Fitting a Minibinder to a YcxB-like Domain

A site that combines greasy helices with a partly polar sheet poses two chemical problems at once. A binder must shield the hydrocarbon from water, and it must replace the hydrogen bonds that polar groups give up on burial. The YcxB-like C-terminal domain-containing protein from Dokdonia presents such a site, approached here by a 65-residue minibinder with a long N-terminal loop and two helices. All structures and binding outcomes below come from computation, and none from measurement.

Target sequence: MQQITTHPYRLEKKRYFNLLVKLFFKRKWYISVLMATILILYVPKFSEGNFSRFAVVFAIIYIPLNIYKIYRWVYAKGNASYFVESVLTVDNSFLHFKDIADNETKVSVATFVKMTQTEDEYLLYLSQNNFSYIPKVAFKTTEDREFFEKIINQNIIS

Starting binder sequence: NDDDPDDPSLRPHFARLGSAREEREIKRQIVDVIRRLASGEISPEEFLLEVFRLALAAFDNLFPN

Structure prediction before any mutation:
Amino acid sequence: MQQITTHPYRLEKKRYFNLLVKLFFKRKWYISVLMATILILYVPKFSEGNFSRFAVVFAIIYIPLNIYKIYRWVYAKGNASYFVESVLTVDNSFLHFKDIADNETKVSVATFVKMTQTEDEYLLYLSQNNFSYIPKVAFKTTEDREFFEKIINQNIIS
Amino acid sequence: NDDDPDDPSLRPHFARLGSAREEREIKRQIVDVIRRLASGEISPEEFLLEVFRLALAAFDNLFPN
């Protein structure tokens, strides 16, 4: 029965890009280990032939290529809809996202597996790699923010 | 909780850094390949070829749509 609605908010592309790069290194740490392993094996062999040189070059450029793919995704015209203004409405059972174009997404609170937060925002996860960004300033009052936290935390813990 | 909700109805307001299911499989294979290299089961050249395959799969899994 209780329901809160945020101010309109928008995900900033630069902030989001930086977040995705951070998450790439945190979640996909095994890629860094893999590239480091290649370097350990093949840097000493760099002068021995083209295979070893290719391996070293691959290990150096692979991570920058992934970062470039993240950059292209964030700034691609086809993904502009992720960065339009949206409003979040929260009740005891559902989160309702509505953007300026009246596209709606309704998500049961039971679907979320984790929420983390920084000083300025919440990250609300459906899985390790699938999350929503919600700035804390989007909530109209501290009471609204506390209601949101209560609803999410009650459902994640159970 | 590793069940990956790839529900299309959630996509407009949620970002994806790749399928969690595919990522778990790639990660498992990477650990296995490193273990086999360390035990001497495979050569450094065999390791590199497996890594190229796994790296390409991981690259494709980053924003797979």

Each candidate is made from, and compared with, the best design so far, called the incumbent.

The first candidate carries F14Y and F52M, a pair predicted to be harmless. In the binder's loop, Phe14 nestles among target Phe97, Val107, Phe112, Leu126, Phe131 and Ser132. Tyrosine keeps only Phe131, perhaps because its hydroxyl is awkward to bury, and nearby backbone hydrogen bonds disappear. In the second helix, binder Met52 holds target Phe58 but releases Phe54. The contacts do not explain why these losses cost so little. The starting design remains the incumbent.

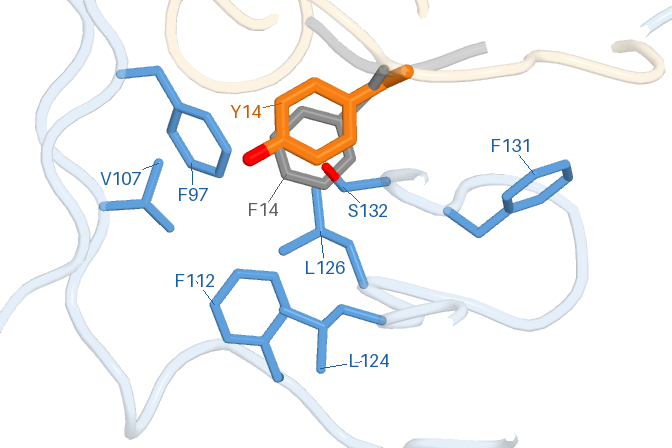
F14Y is shown with the old side chain in gray, the new in orange, and target residues, including Phe97, Leu126 and Phe131, in blue. Here and below, any dashes link polar atoms that lie close in one sampled model; the description keeps to bonds found in a majority of the models.

The loop mutation A15I is expected to help. Both alanine and isoleucine touch target Tyr16 and form a backbone-to-backbone hydrogen bond with target Phe131, but isoleucine also reaches target Trp73. The larger, branched side chain probably covers more aromatic surface while suiting an extended backbone. Other loop contacts shift, with binder Pro12 settling against target Ser81 and Tyr82. This candidate becomes the incumbent.

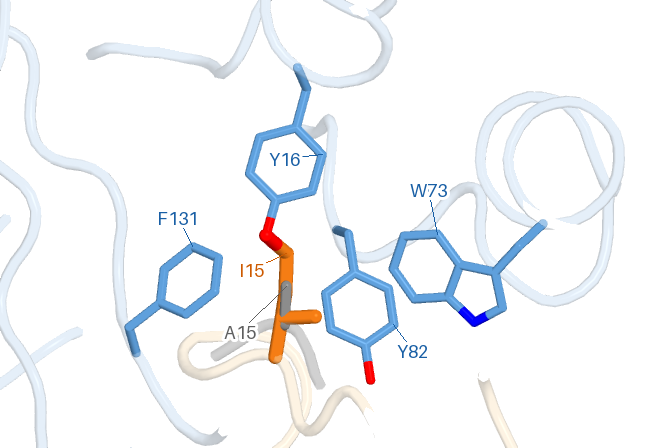
A15I appears with target Tyr16, Trp73, Tyr82 and Phe131.

V51G, in the second helix, gives a better predicted binder. Valine rests on target Leu34 and Ile38, whereas glycine only grazes Leu34. Its neighbors gain, however: binder Phe47 now meets target Ile38, and binder Phe52 meets target Ala55. Although glycine usually destabilizes a helix, removing the side chain may let these rings settle closer. The mutation is carried forward.

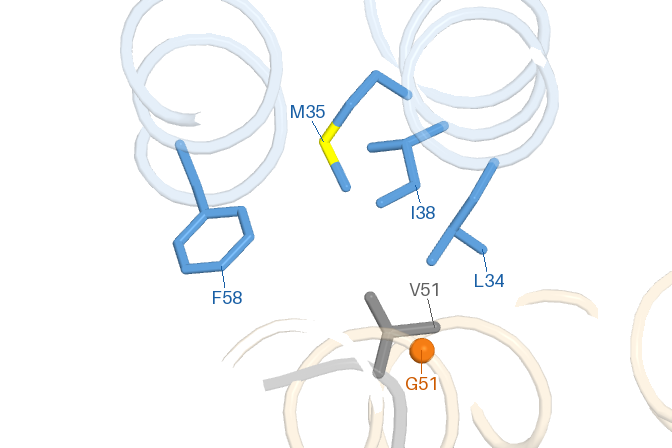
V51G is drawn with target Leu34, Met35, Ile38 and Phe58.

L37A, in the first helix, is predicted to be harmless. Leucine leans on target Leu41, and alanine has no lasting contact. Binder Pro44 and Glu45 meanwhile engage target Tyr42, which may offset the loss. The incumbent keeps its leucine.

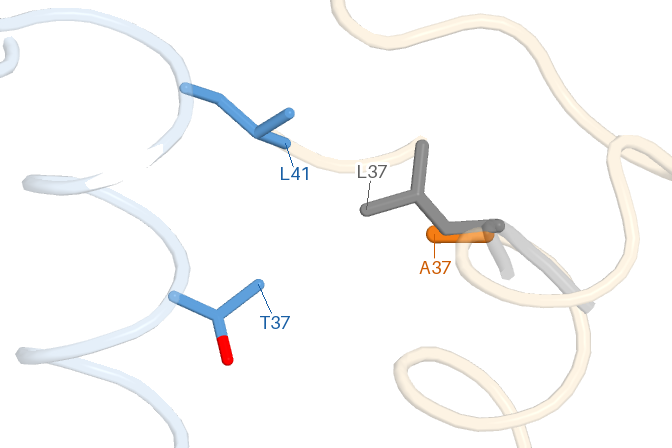
L37A is shown beside target Thr37 and Leu41.

With K27Y, predicted binding is about the same. At this first-helix position, lysine and tyrosine both lie against target Trp29 and Tyr30. The hydrocarbon stem of lysine apparently serves these rings about as well as another ring does, and the mutation is set aside.

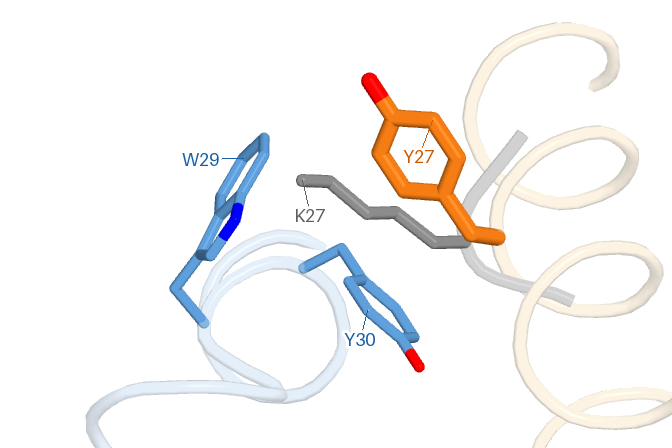
K27Y appears with target Trp29 and Tyr30.

I15V is expected neither to help nor to hurt. Valine preserves the backbone hydrogen bond to target Phe131 and the packing against target Tyr16 and Trp73, while trading target Leu20 for Tyr82. Either branched side chain seems adequate for this aromatic patch. Isoleucine stays.

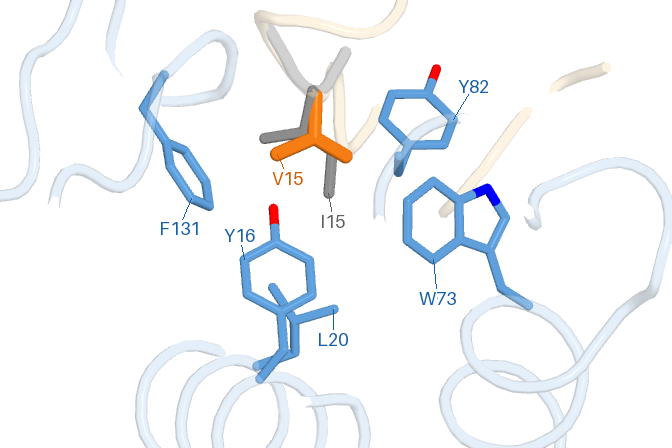
I15V is drawn among target Tyr16, Leu20, Trp73, Tyr82 and Phe131.

The next candidate combines D4T and E23Q, and is a comparable predicted binder. In the loop, binder Asp4 hydrogen-bonds to target Ser127; threonine instead bonds to target Asn130 and touches Leu126. In the first helix, binder Glu23 forms a salt bridge with target Arg27 and hydrogen bonds with Gln128 and Asn129, of which neutral glutamine retains only Asn129. Either the charge matters little or the mutations offset each other. Neither is kept.

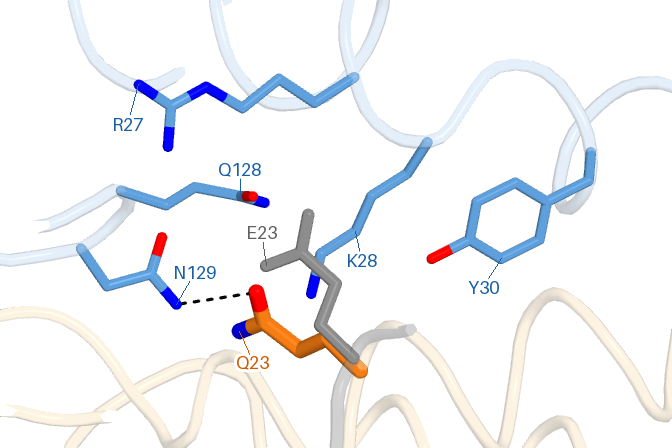
E23Q is shown with target Arg27, Lys28, Gln128 and Asn129.

R16Q is predicted to be harmless. Arginine and glutamine alike merely brush target Asn129 and Asn130, so this loop side chain probably contributes little to the interface. The incumbent stands.

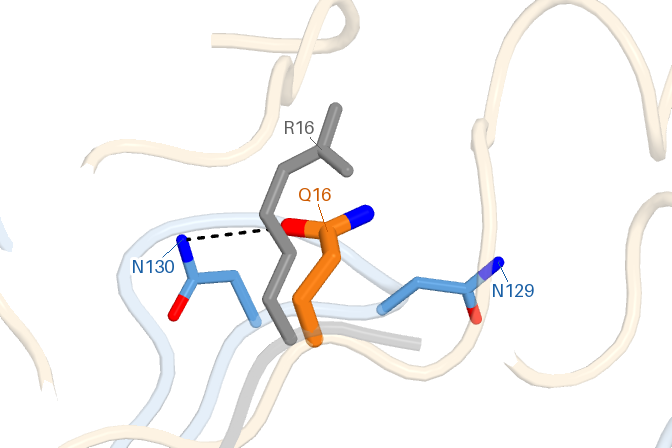
R16Q appears beside target Asn129 and Asn130.

E23D yields neither a better nor a poorer predicted binder. The shorter acid keeps the hydrogen bond to target Asn129, loses that to Gln128, and moves its salt bridge from target Arg27 to Lys28. Adjacent flexible, basic side chains plausibly accommodate either length. Glutamate is retained.

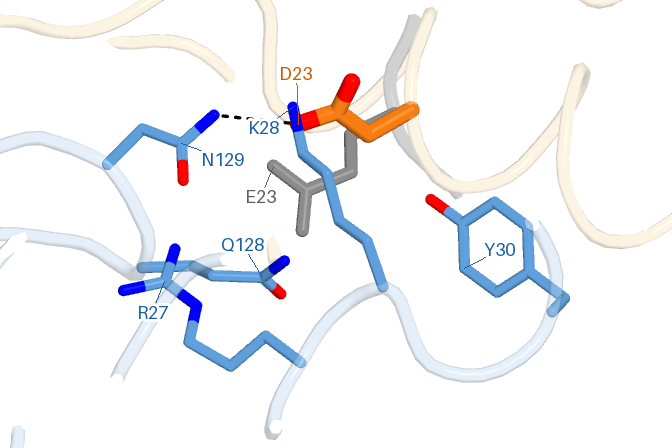
E23D is drawn with target Arg27, Lys28, Gln128 and Asn129.

Together, the loop mutations D4P and H13Y are expected to help. Proline replaces a hydrogen bond to target Ser127 with packing and may stiffen the loop, while the backbone of binder Asp2 takes up a bond to that serine. Binder His13 lies across target Phe97, Lys98, Asp99 and Thr105 and hydrogen-bonds to the backbone of target Asn103. Tyrosine preserves these interactions, extends to target Ser86, and adds a bond to the backbone of target Asp99. A longer ring with a polar tip seems suited to this mixed surface, but neither mutation is tested alone, so the credit belongs to the pair. Both enter the incumbent.

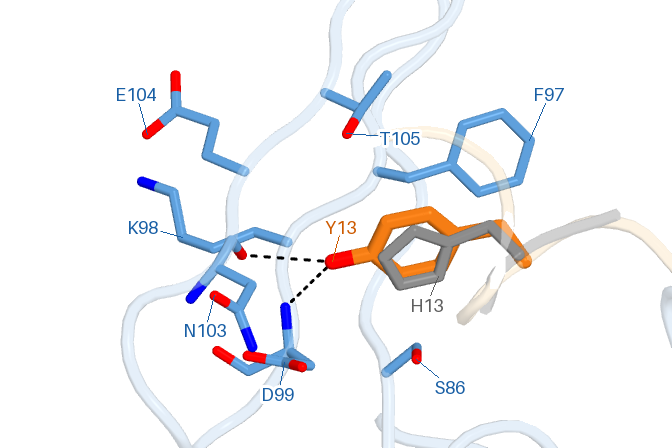
H13Y is shown with target Ser86, Phe97, Lys98, Asp99, Asn103 and Thr105.

S19P with K27V makes a poorer predicted binder. Serine and proline at loop position 19 both make only glancing contact with target Asn129. Valine at binder position 27 keeps target Tyr30 but falls short of Trp29, and binder Ile34 slips off target Val33. Lost ring coverage, valine's low helix preference or proline's backbone restriction could each be responsible. The pair is dropped.

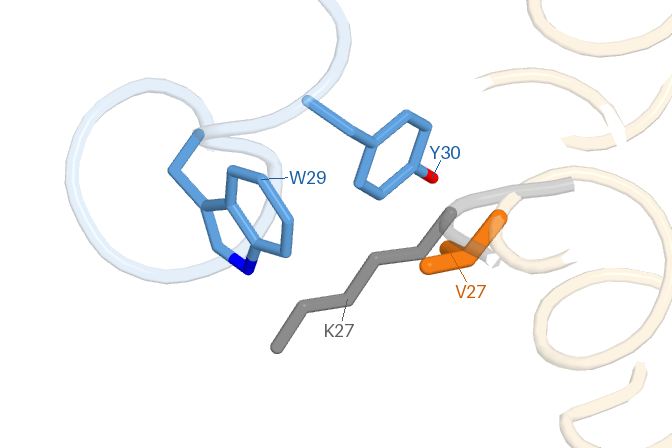
K27V appears with target Trp29 and Tyr30.

The combination of G18N and I34F is predicted to be very harmful. Asparagine keeps the loop's backbone hydrogen bond to target Asn129, and phenylalanine in the first helix adds target Thr37 to the existing contacts with Val33 and Leu34. Elsewhere, though, binder Ala20 and Glu23 lose target Gln128, and binder Asp2 loses target Ser127. The bulky ring may displace the helix, or the loop may need glycine's flexibility; the contacts do not settle why the penalty is so large. The incumbent is unchanged.

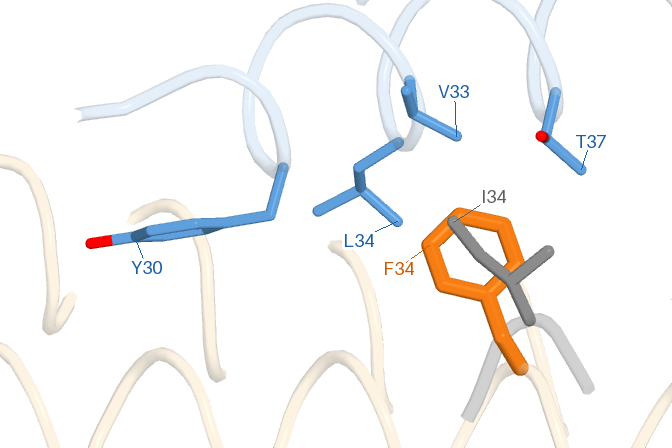
I34F is drawn with target Tyr30, Val33, Leu34 and Thr37.

I34V is predicted to be harmless. The smaller side chain stays on target Val33 and gives up target Leu34, while binder Pro44 picks up target Leu41. Modest trimming appears tolerable here, but it offers no advantage and is not adopted.

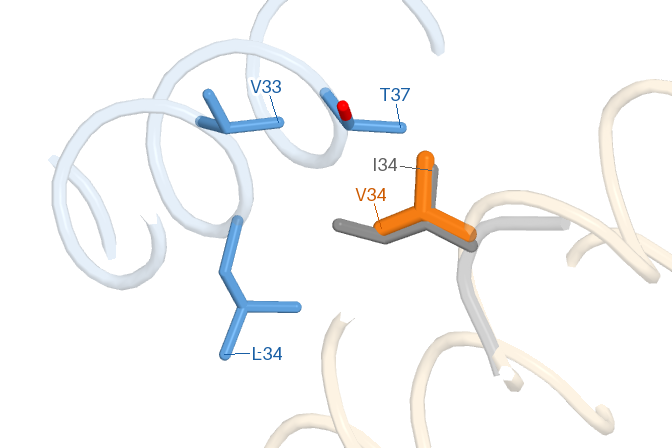
I34V is shown beside target Val33, Leu34 and Thr37.

K27W and I30M, both in the first helix, are together expected to hurt. Tryptophan meets target Trp29 and Tyr30 just as lysine does, and methionine meets target Tyr30 and Leu34 just as isoleucine does. These unchanged partners explain little, although the separation of binder Ile34 from target Val33 suggests that the helix sits differently. Both mutations are discarded.

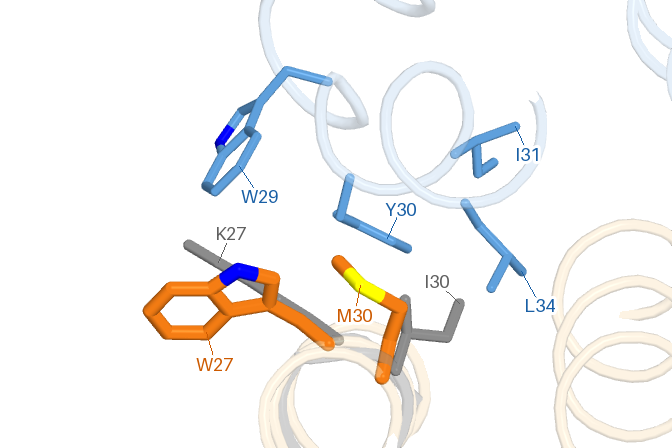
I30M and K27W appear with target Trp29, Tyr30, Ile31 and Leu34.

A candidate bearing A20L and I34L matches the incumbent in predicted binding. Early in the first helix, leucine at binder position 20 reaches target Asn129 as well as Gln128, although binder Glu23 loses its bond to the latter. Leucine at binder position 34 keeps target Val33 and exchanges target Leu34 for Thr37. Gains and losses may cancel, and neither mutation is kept.

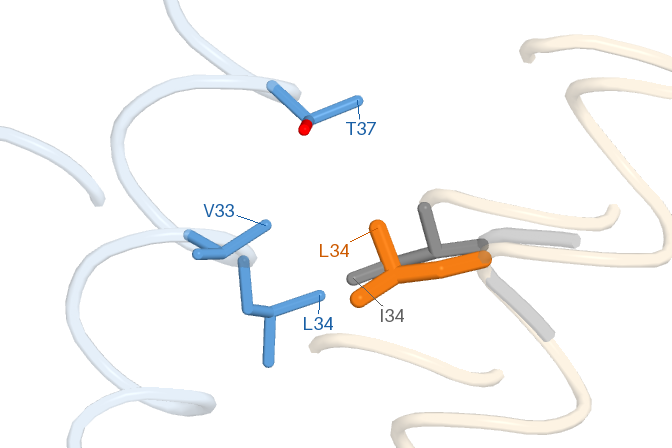
I34L is drawn with target Val33, Leu34 and Thr37.

L17V plus F59R is predicted to be harmful. In the loop, valine maintains backbone pairing with target Asn129 but loses leucine's packing against that residue and Phe131. In the second helix, binder Phe59 fits against target Tyr62, Leu65, Asn66 and Lys69, a patch that arginine scarcely touches. Its positive charge may also be unwelcome near the lysine. Both mutations remove hydrophobic packing, so either could account for the result, and both are dropped.

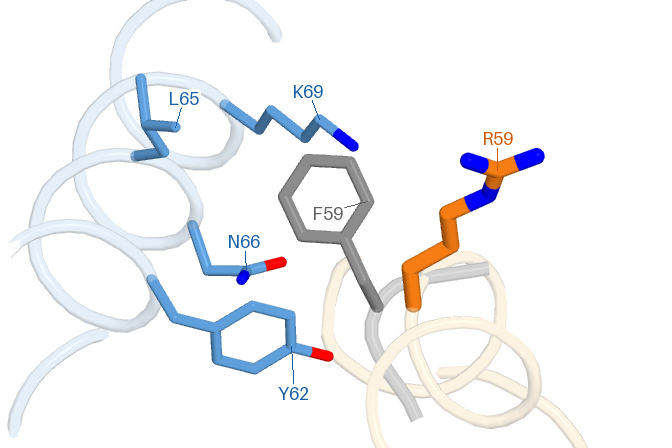
F59R is shown with target Tyr62, Leu65, Asn66 and Lys69.

F52M on its own is expected neither to help nor to hurt. In this background methionine touches target Phe54 and Phe58, as phenylalanine does, and loses only Ala55. A flexible hydrophobic chain seems able to stand in for the ring. The incumbent keeps phenylalanine.

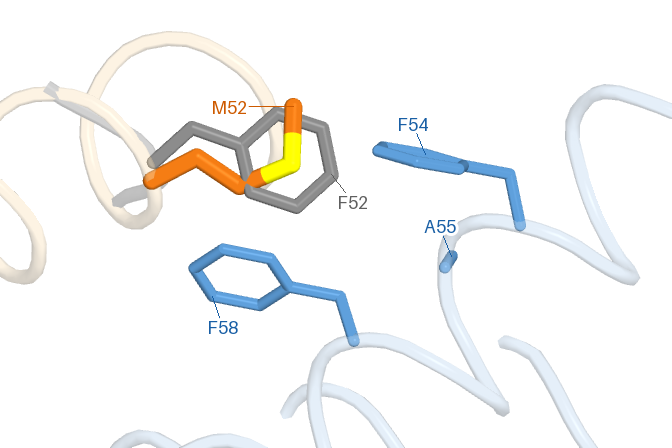
F52M appears beside target Phe54, Ala55 and Phe58.

The charge reversal D60K, in the second helix, is predicted to be harmless. Both side chains only skim target Lys69, and water probably screens their charges at this margin of the interface. The mutation is not carried forward.

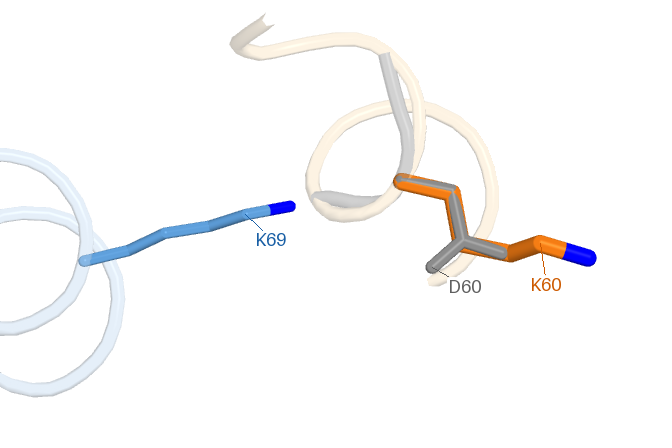
D60K is drawn with target Lys69.

The best design overall carries D4P, H13Y, A15I and V51G. It is a far better predicted binder than the starting design, and its interface is modelled with confidence.

Final binder sequence: NDDPPDDPSLRPYFIRLGSAREEREIKRQIVDVIRRLASGEISPEEFLLEGFRLALAAFDNLFPN

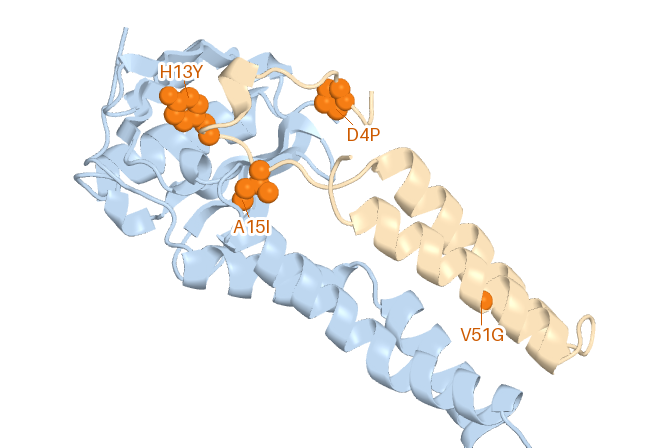
The whole final complex is shown with the target in pale blue, the binder in pale orange, and side chains that differ from the start as orange spheres.

Against the target's sheet, the predictions favor an extended binder loop that combines backbone hydrogen bonds with side-chain packing. Binder positions 15 and 17 pair with the backbones of target Phe131 and Asn129, and position 15 suits a branched hydrophobic residue, isoleucine or valine. Binder Pro4 and Tyr13 are favored as a pair. Binder Phe14 occupies a hydrophobic hollow, though tyrosine is tolerated alongside F52M.

Against the target's helices, the predictions favor a hydrophobic face built from binder Ile30, Ile34, Phe47, Leu48, Phe52, Phe59 and Phe63, with glycine preferred to valine at position 51. Binder position 34 accepts medium aliphatic side chains, 52 accepts methionine, 27 takes lysine or tyrosine, and 23 takes an acid or amide that reaches target Asn129. Charge at binder positions 16 and 60 appears to matter little. The combinations to avoid are S19P with K27V, K27W with I30M, L17V with F59R, and above all G18N with I34F. Taken together, these predictions argue for preserving the binder's hydrophobic contacts, leaving the turn into its first helix flexible, and adding bulk to that helix only with caution.